An arginine on one helix of small ribosomal subunit protein bS16m meets both a strand and a helix of the 84-residue minibinder explored here. Around it lie prolines, tyrosines and more basic side chains. Every structure and outcome below is a computational prediction, judged at the interface, with nothing measured.

Target sequence: MLRIRLSRIGKKKKPSYRIVVAEAKAPRDGSYIEWIGTYDPMQNPPAININLDRAQYWLGHGAQPSDPVKRIIEKGNGLAAVGASAAGEDSAAAEEPSEESEA

Starting binder: QNFYILDLGDSGYDVPTPLKQELDFAAPDGTPRTEEASIFRDGDRLRARIPASFFAGAETEEEYRNLAEKAIILAEIALEEEQQ

The predicted pose of the binder on its target:
Amino acid sequence: MLRIRLSRIGKKKKPSYRIVVAEAKAPRDGSYIEWIGTYDPMQNPPAININLDRAQYWLGHGAQPSDPVKRIIEKGNGLAAVGASAAGEDSAAAEEPSEESEA
Amino acid sequence: QNFYILDLGDSGYDVPTPLKQELDFAAPDGTPRTEEASIFRDGDRLRARIPASFFAGAETEEEYRNLAEKAIILAEIALEEEQQ
């Protein structure tokens, strides 16, 4: 079974990730079939570089994207087509009522 | 300490007790920072409790949204690393 997942690279406290297609049984940060992009949370906004044609190819062949990869692909598609949606529905909840104090 | 609660969605990850994970990221001014998130299950949903300091330096709605999205992705990555 093939998965599309993040493989950690970079240095301690400076993580960076490759977006890779790999066998589900392979070690998370081990060998992979294809490297299709990168995600860099050490930039603001985060840097997303993804080959969407290769992502579509593997998705069409049954590769299962992990949850963070799904979000990254969705973001990449928005950047390639028409800027980010003005609706912003999923992330808007971060501004909604939350616990004011935990202590 | 104030917190924001972010929704990670209806995930199948097994989180029987709250999972504390350090998230490494760049603040809006570009400096590296680490903040502790707490990932927990709320019914059928996974959620992350993110300290308000994670958003320190954000001024616009777009900056808050970008940071919230980053926090969600980092929390999901940390959860997957814990399952490995």
């Amino acid at each position: 079974m093939l998965r599309i997942r993040l493989s950690r690279i970079g240095k301690k406290k400076k993580p960076s990730y490759r977006i890779v297609v790999a066998e589900a049984k392979a070690p998370r940060d081990g060998s992979y079939i294809e490297w299709i992009g990168t995600y860099d949370p050490m930039q603001n906004p985060p840097a997303i570089n993804i080959n969407l044609d290769r992502a579509q190819y593997w998705l069409g062949h049954g590769a299962q994207p992990s949850d963070p990869v799904k979000r990254i692909i969705e973001k990449g598609n928005g950047l390639a087509a028409v800027g980010a949606s003005a609706a912003g529905e999923d992330s808007a909840a971060a501004e909604e009522p939350s616990e004011e104090s935990e202590a | 300490q104030n917190f924001y609660i972010l929704d990670l969605g209806d995930s199948g990850y097994d989180v029987p007790t709250p999972l504390k994970q350090e998230l490494d990221f760049a603040a809006p001014d570009g400096t590296p920072r680490t903040e502790e998130a707490s990932i927990f299950r709320d019914g059928d949903r996974l959620r992350a409790r993110i300290p308000a300091s994670f958003f320190a330096g954000a001024e616009t709605e777009e900056e808050y949204r970008n940071l919230a999205e980053k926090a969600i992705i980092l929390a999901e990555i940390a959860l997957e690393e814990e399952q490995q």

Each design mutates the working design, the best so far, and is compared with it. Mutations always refer to the binder.

## Design 1: F25M/E69Q/E76Y

F25 grazes target P41 and M42, while E69 and E76 form salt bridges with target K75 and R71. The combination is computed to be strongly unfavorable, and no reliable pose emerges. Removing two acids that face a basic helix is a plausible cause, though F25M may contribute.

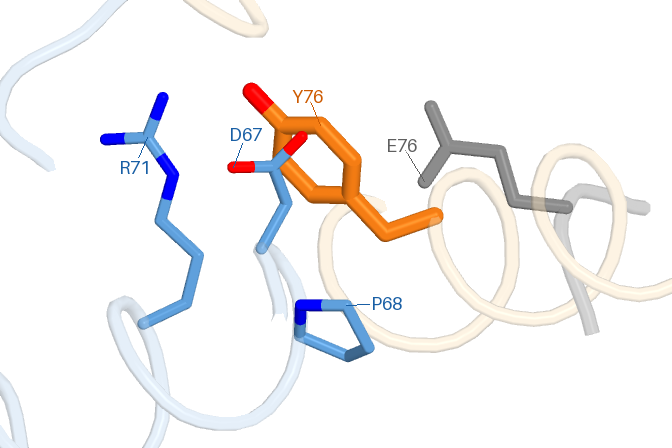
E76Y beside target D67, P68 and R71, with the old side chain in gray, the new one in orange and the target's residues in blue. In every panel, a dashed line is a polar contact in that particular model; the text goes by what most predictions agree on, which may be fewer bonds.

## Design 2: N2F

N2 sits in a loop with no lasting target contact. The score is essentially unchanged. Phenylalanine finds no steady partner either, and the starting binder remains the working design.

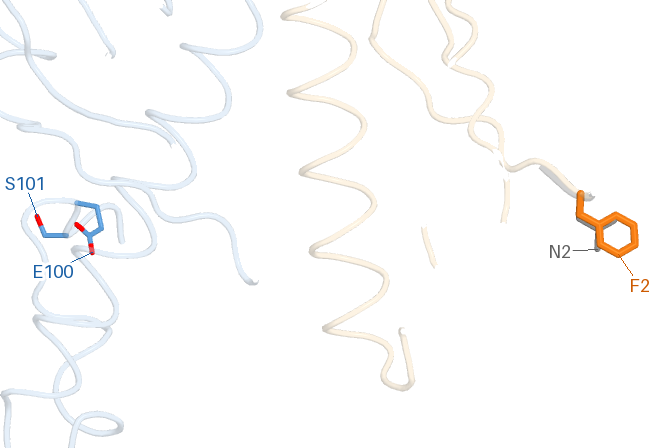
N2F near target E100 and S101.

## Design 3: I77L/E80R

On the binder's helix, I77 rests against target L6, Y17 and P68, and E80 hydrogen-bonds to target S66 and touches P68. The modelled interface deteriorates sharply. Leucine keeps the same partners, but arginine only brushes target R28 and S66. The lost hydrogen bond and a positive charge near R28 are likely costs, though neither mutation is isolated.

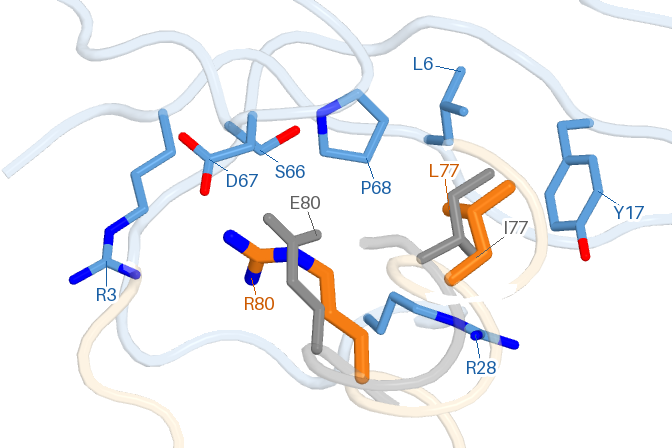
I77L/E80R with target L6, Y17, R28, S66 and P68.

## Design 4: D7T/F25A

Both strand residues make only glancing contacts, D7 with target R71 and F25 with target P41 and M42. This design scores far below the working design. The pose shifts, binder D24 stops packing on target K13 and P15, and binder A26 loses its backbone bond to target P41. The original residues may help position the sheet.

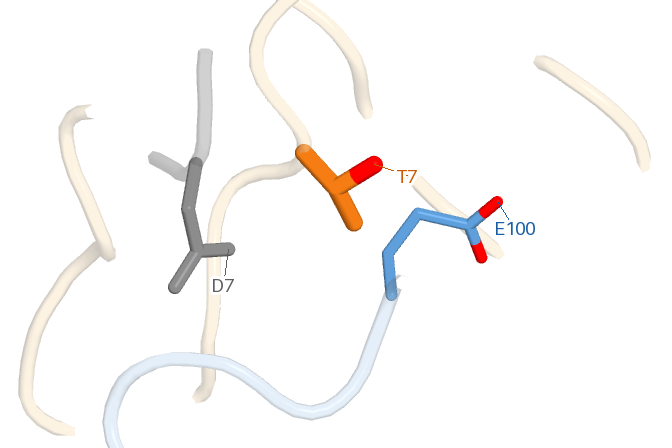
D7T near target E100, with the old binder overlaid on the new pose.

## Design 5: D24N/R49I/E76I

D24 pairs with target K13, E76 pairs with target R71, and R49 has no steady partner. These mutations are expected to reduce affinity. N24 bonds to the backbone of target K12 and I76 preserves the packing, but both salt bridges disappear, which may explain the decline.

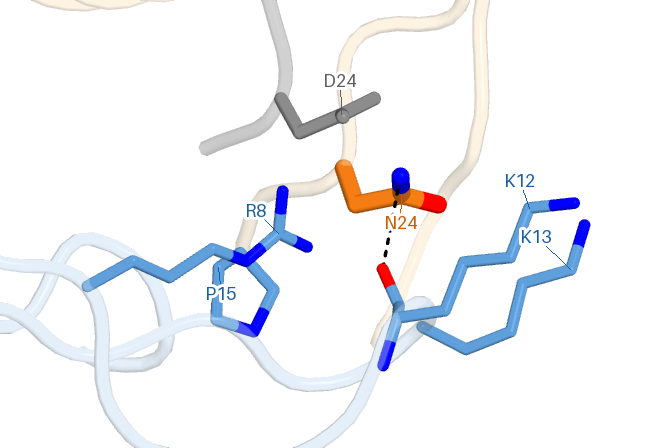
D24N with target K12, K13 and P15.

## Design 6: P28L/Q84M

In the binder's loops, P28 skims target N44 and Q84 leans on target R28. The result scores about level with the working design and is not kept. Leucine packs on N44 and methionine stays against R28, but these peripheral contacts apparently add little.

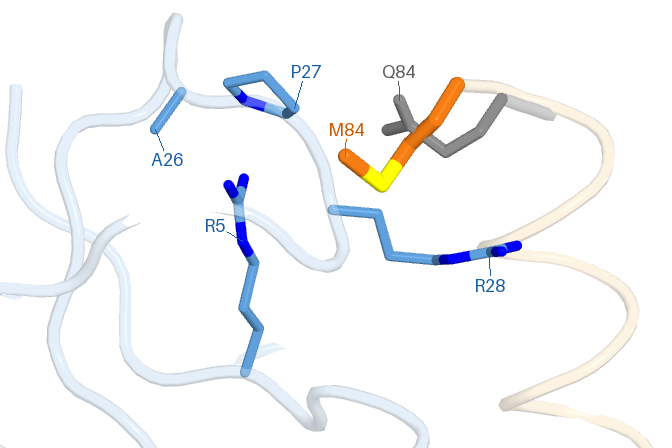
Q84M beside target P27 and R28.

## Design 7: N2F/K70H

N2 has no steady contact, while K70 hydrogen-bonds to target N44 and the backbones of P41 and Q43. The modelled interface improves, and this becomes the working design.

In a shifted pose, H70 packs among target Y39, P46, I48 and K75, hydrogen-bonding to Y39 and the P46 backbone. Binder Y13 and N66 gain bonds to target D67 and K75, although A26 loses its bond to target P41. Since N2F alone was neutral, histidine probably deserves the credit: its ring offers both a flat packing face and polar nitrogens.

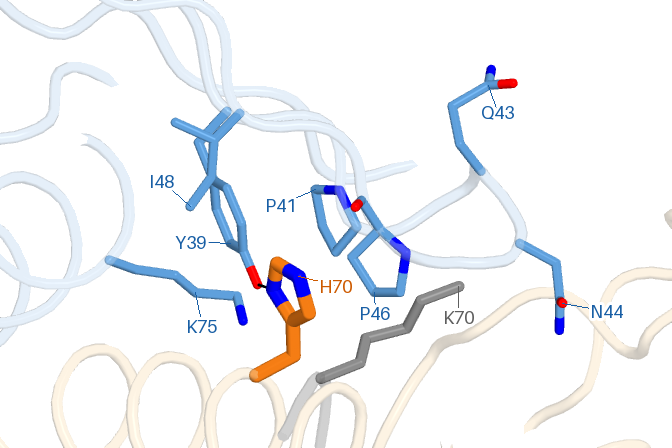
K70H among target Y39, P41, N44, P46, I48 and K75.

## Design 8: P32M

P32, on a binder strand, lightly touches target M42. The mutation is computed to be unfavorable. Methionine packs more fully on M42, so the contacts do not explain the loss; proline's rigidity may matter.

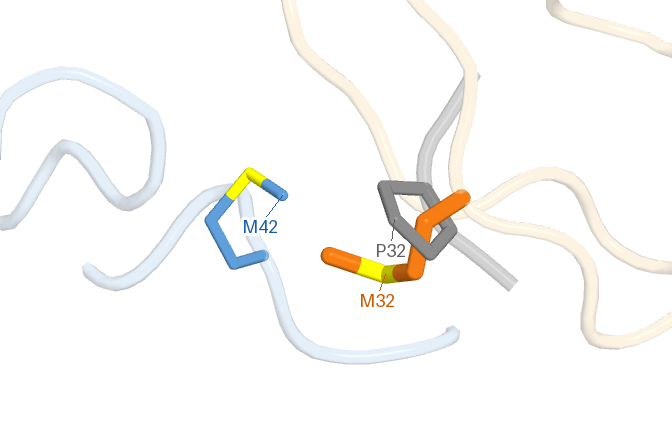
P32M next to target M42.

## Design 9: Q1E/I77T

Q1 grazes target E102, and I77 now nestles among target L6, Y17, Y39 and P68. A large drop in affinity is predicted. Threonine reaches only L6 and Y17, the pose shifts, and binder H70 loses its hold on target I48 and the P46 backbone. A small polar residue probably fills this hydrophobic patch poorly, though Q1E comes with it.

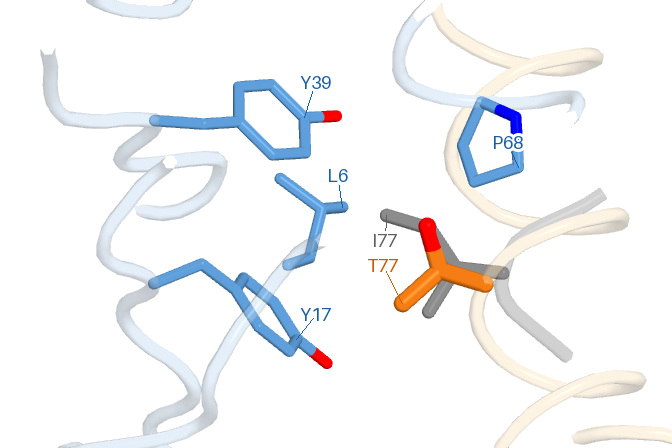
I77T with target L6, Y17, Y39 and P68.

## Design 10: A27N/R49Y

A27 is just within reach of target N44, and R49 now forms a salt bridge with E102 in the target's tail. The pair scores below the working design. N27 gains a backbone bond to N44, perhaps too little to offset losing that bridge and binder Y13's bond to target D67.

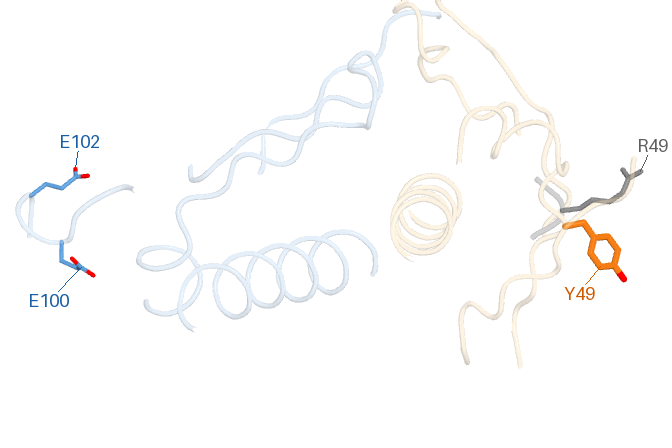
R49Y near target E100 and E102.

## Design 11: L8R

L8 hydrogen-bonds to target R71 through its backbone. This single mutation is computed to be highly unfavorable. The pose moves and the bond vanishes, possibly because the new arginine repels R71 or disturbs the strand's packing.

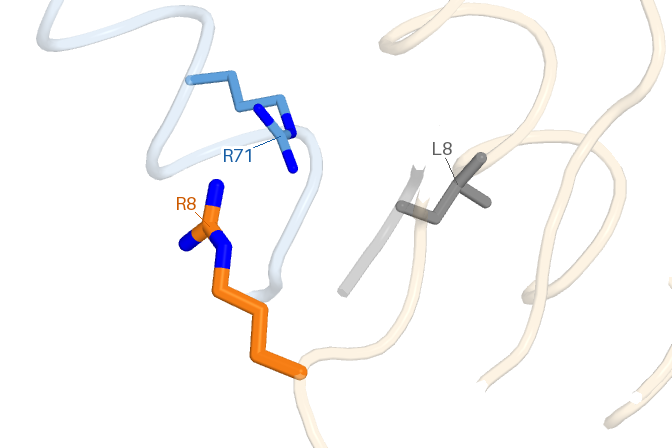
L8R and target R71, with the old binder overlaid on the new pose.

## Design 12: F3Q/L8M/Q84R

F3 brushes target E100 and E102, L8 makes its bond to target R71, and Q84 grazes target R28. The modelled interface deteriorates. Methionine preserves the bond, but the pose shifts, Q3 leaves the tail, and R84 puts a positive charge against R28. Repulsion may be part of the cost.

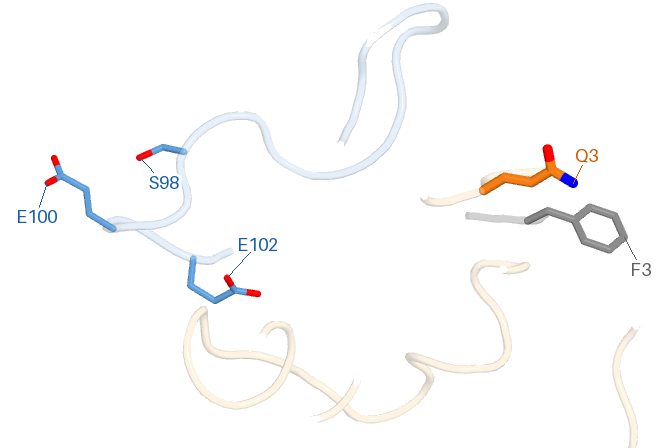
F3Q near target S98, E100 and E102.

## Design 13: E80D

In the working design, E80 simply packs on target P68. Shortening it is expected to enhance affinity, and the mutation is carried forward. D80 keeps that contact and adds a backbone hydrogen bond with target R28. The shorter acid may let the end of the helix settle closer while retaining a suitable charge.

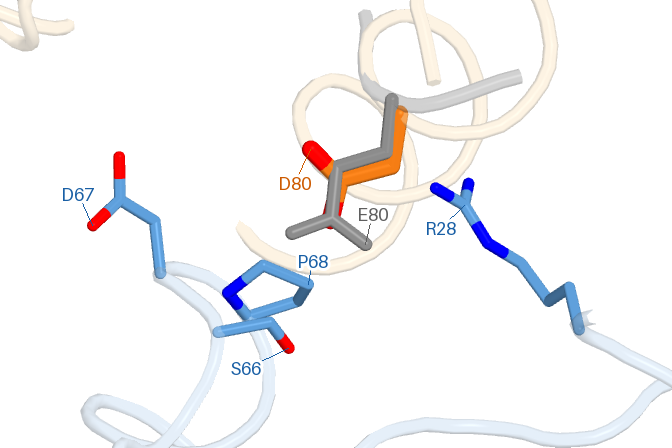
E80D with target R28, S66, D67 and P68.

## Design 14: L19I/P51S

Neither strand residue has a steady target contact. The design scores well below the working design. The replacements make no steady contacts either, yet the pose shifts, separating binder H70 from target Y39 and binder L67 from target P45. An indirect effect through the binder's fold seems likely.

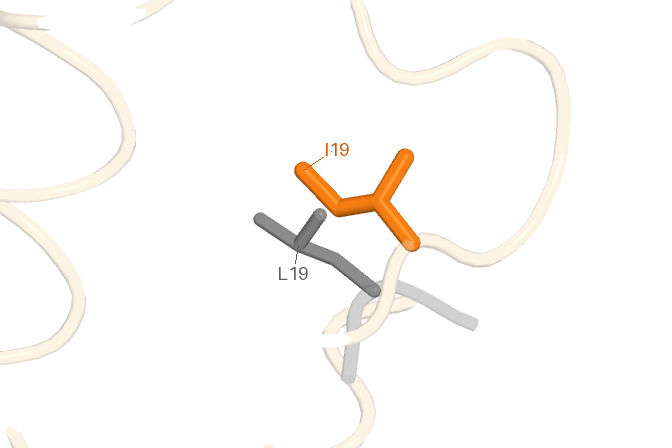
L19I, with no target residue close enough to draw.

## Design 15: G9D/L67F/H70D

G9 has no steady partner, L67 packs on target P45, and H70 sits against target Y39. Predicted affinity falls steeply. The binder adopts a different pose, with D9 pairing with target R8 and R28, D70 with target R3, and F67 with nothing. New salt bridges apparently cannot replace the original packing.

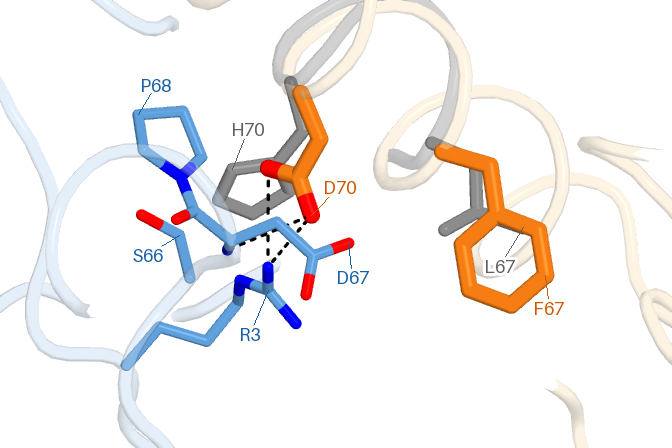
H70D/L67F with target R3, S66, D67 and P68, and the old binder overlaid on the new pose.

## Design 16: D24N/S38L/E61I

D24 now packs on target K13 and P15 without a salt bridge, while S38 and E61 lack steady contacts. The trio is computed to be favorable and joins the working design. N24 packs as before, L38 and I61 stay off the target, and binder P32 gains contact with target K14. The cause is unclear, but unlike in design 5, D24N sacrifices no salt bridge and E76 remains.

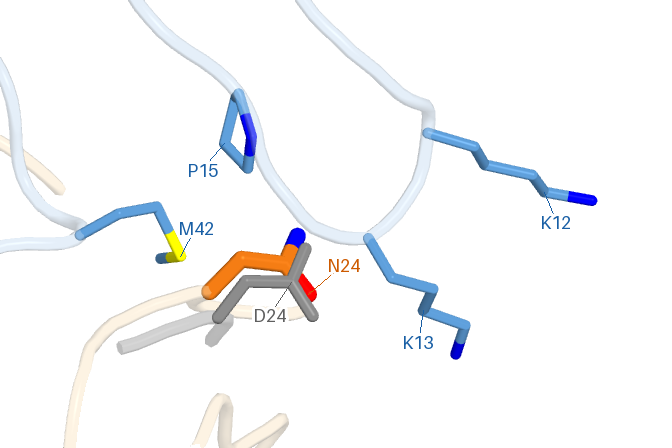
D24N with target K12, K13, P15 and M42.

## Design 17: L8F/A26S/E81D

L8 bonds to target R71. A26 packs on target M42 and Q43 and makes a backbone bond to N44, while E81 pairs with target R8 and leans on R28. The modelled interface deteriorates markedly. F8 keeps its bond, but S26 loses the one to N44, D81 trades R8 for R28, and binder H70 releases the target P46 backbone. Several small losses may add up.

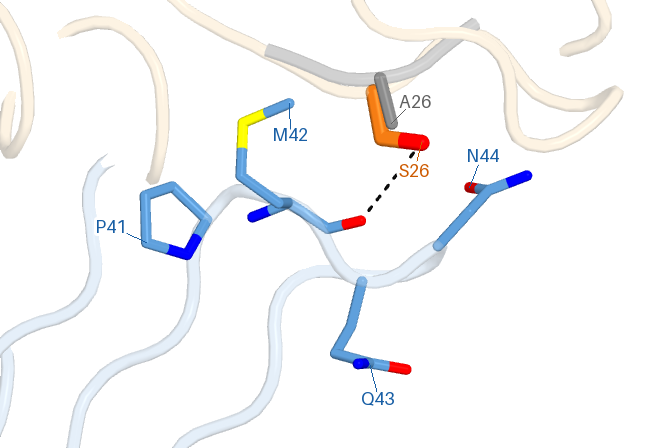
A26S with target P41, M42, Q43 and N44, and the old binder overlaid on the new pose.

## Design 18: A27I/L67Y/E69M

A27 skims target N44, L67 rests on target P45, and E69 forms its salt bridge with target K75. The design scores far below the working design. Y67 adds contacts with target N44 and P46, but M69 cannot pair with K75, and binder A26 loses its hold on target Q43 and N44. The bulkier residues may displace that strand.

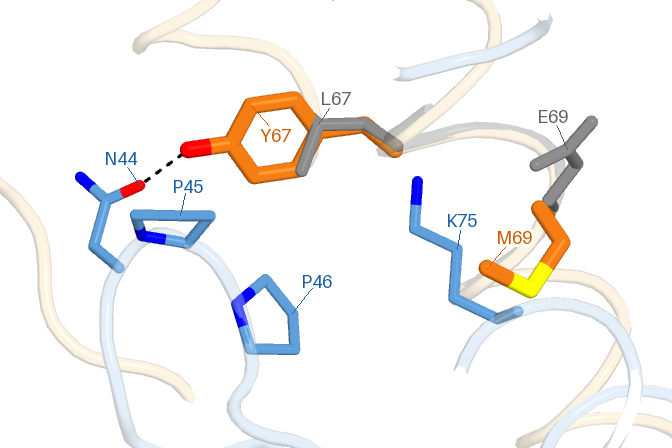
L67Y/E69M with target N44, P45, P46 and K75, and the old binder overlaid on the new pose.

## What the target wants

Design 16 is the overall best, carrying N2F/D24N/S38L/E61I/K70H/E80D. It scores far above the start, with a confidently predicted interface.

Final binder: QFFYILDLGDSGYDVPTPLKQELNFAAPDGTPRTEEALIFRDGDRLRARIPASFFAGAETIEEYRNLAEHAIILAEIALDEEQQ

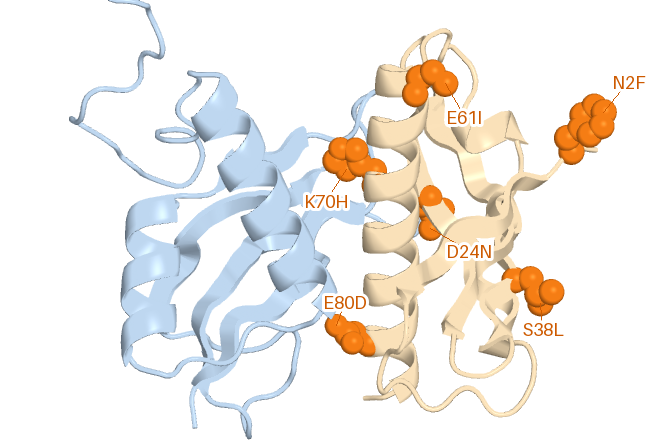
The final complex, with the target pale blue, the binder pale orange and side chains that differ from the start as orange spheres.

The predictions favor a binder helix with a hydrophobic middle: I73, L74 and I77 cover target Y39 and its nonpolar neighbors, and L67 rests on target P45. Beside them, histidine at 70 supplies both packing and hydrogen bonds.

Around this core they favor acids, with E69, E76 and E81 facing target K75, R71 and R8, and the short D80 near target R28. Designs that remove these salt bridges score lower, although always with other mutations present. On the strands, L8 and A26 hold backbone bonds to target R71 and N44.

The predictions argue against arginine at binder position 8 and, less cleanly, against positive charges near target R28 or a small polar residue at binder position 77. They also caution against disturbing strand residues such as L19, F25, P32 and P51, which appear to matter beyond their own contacts.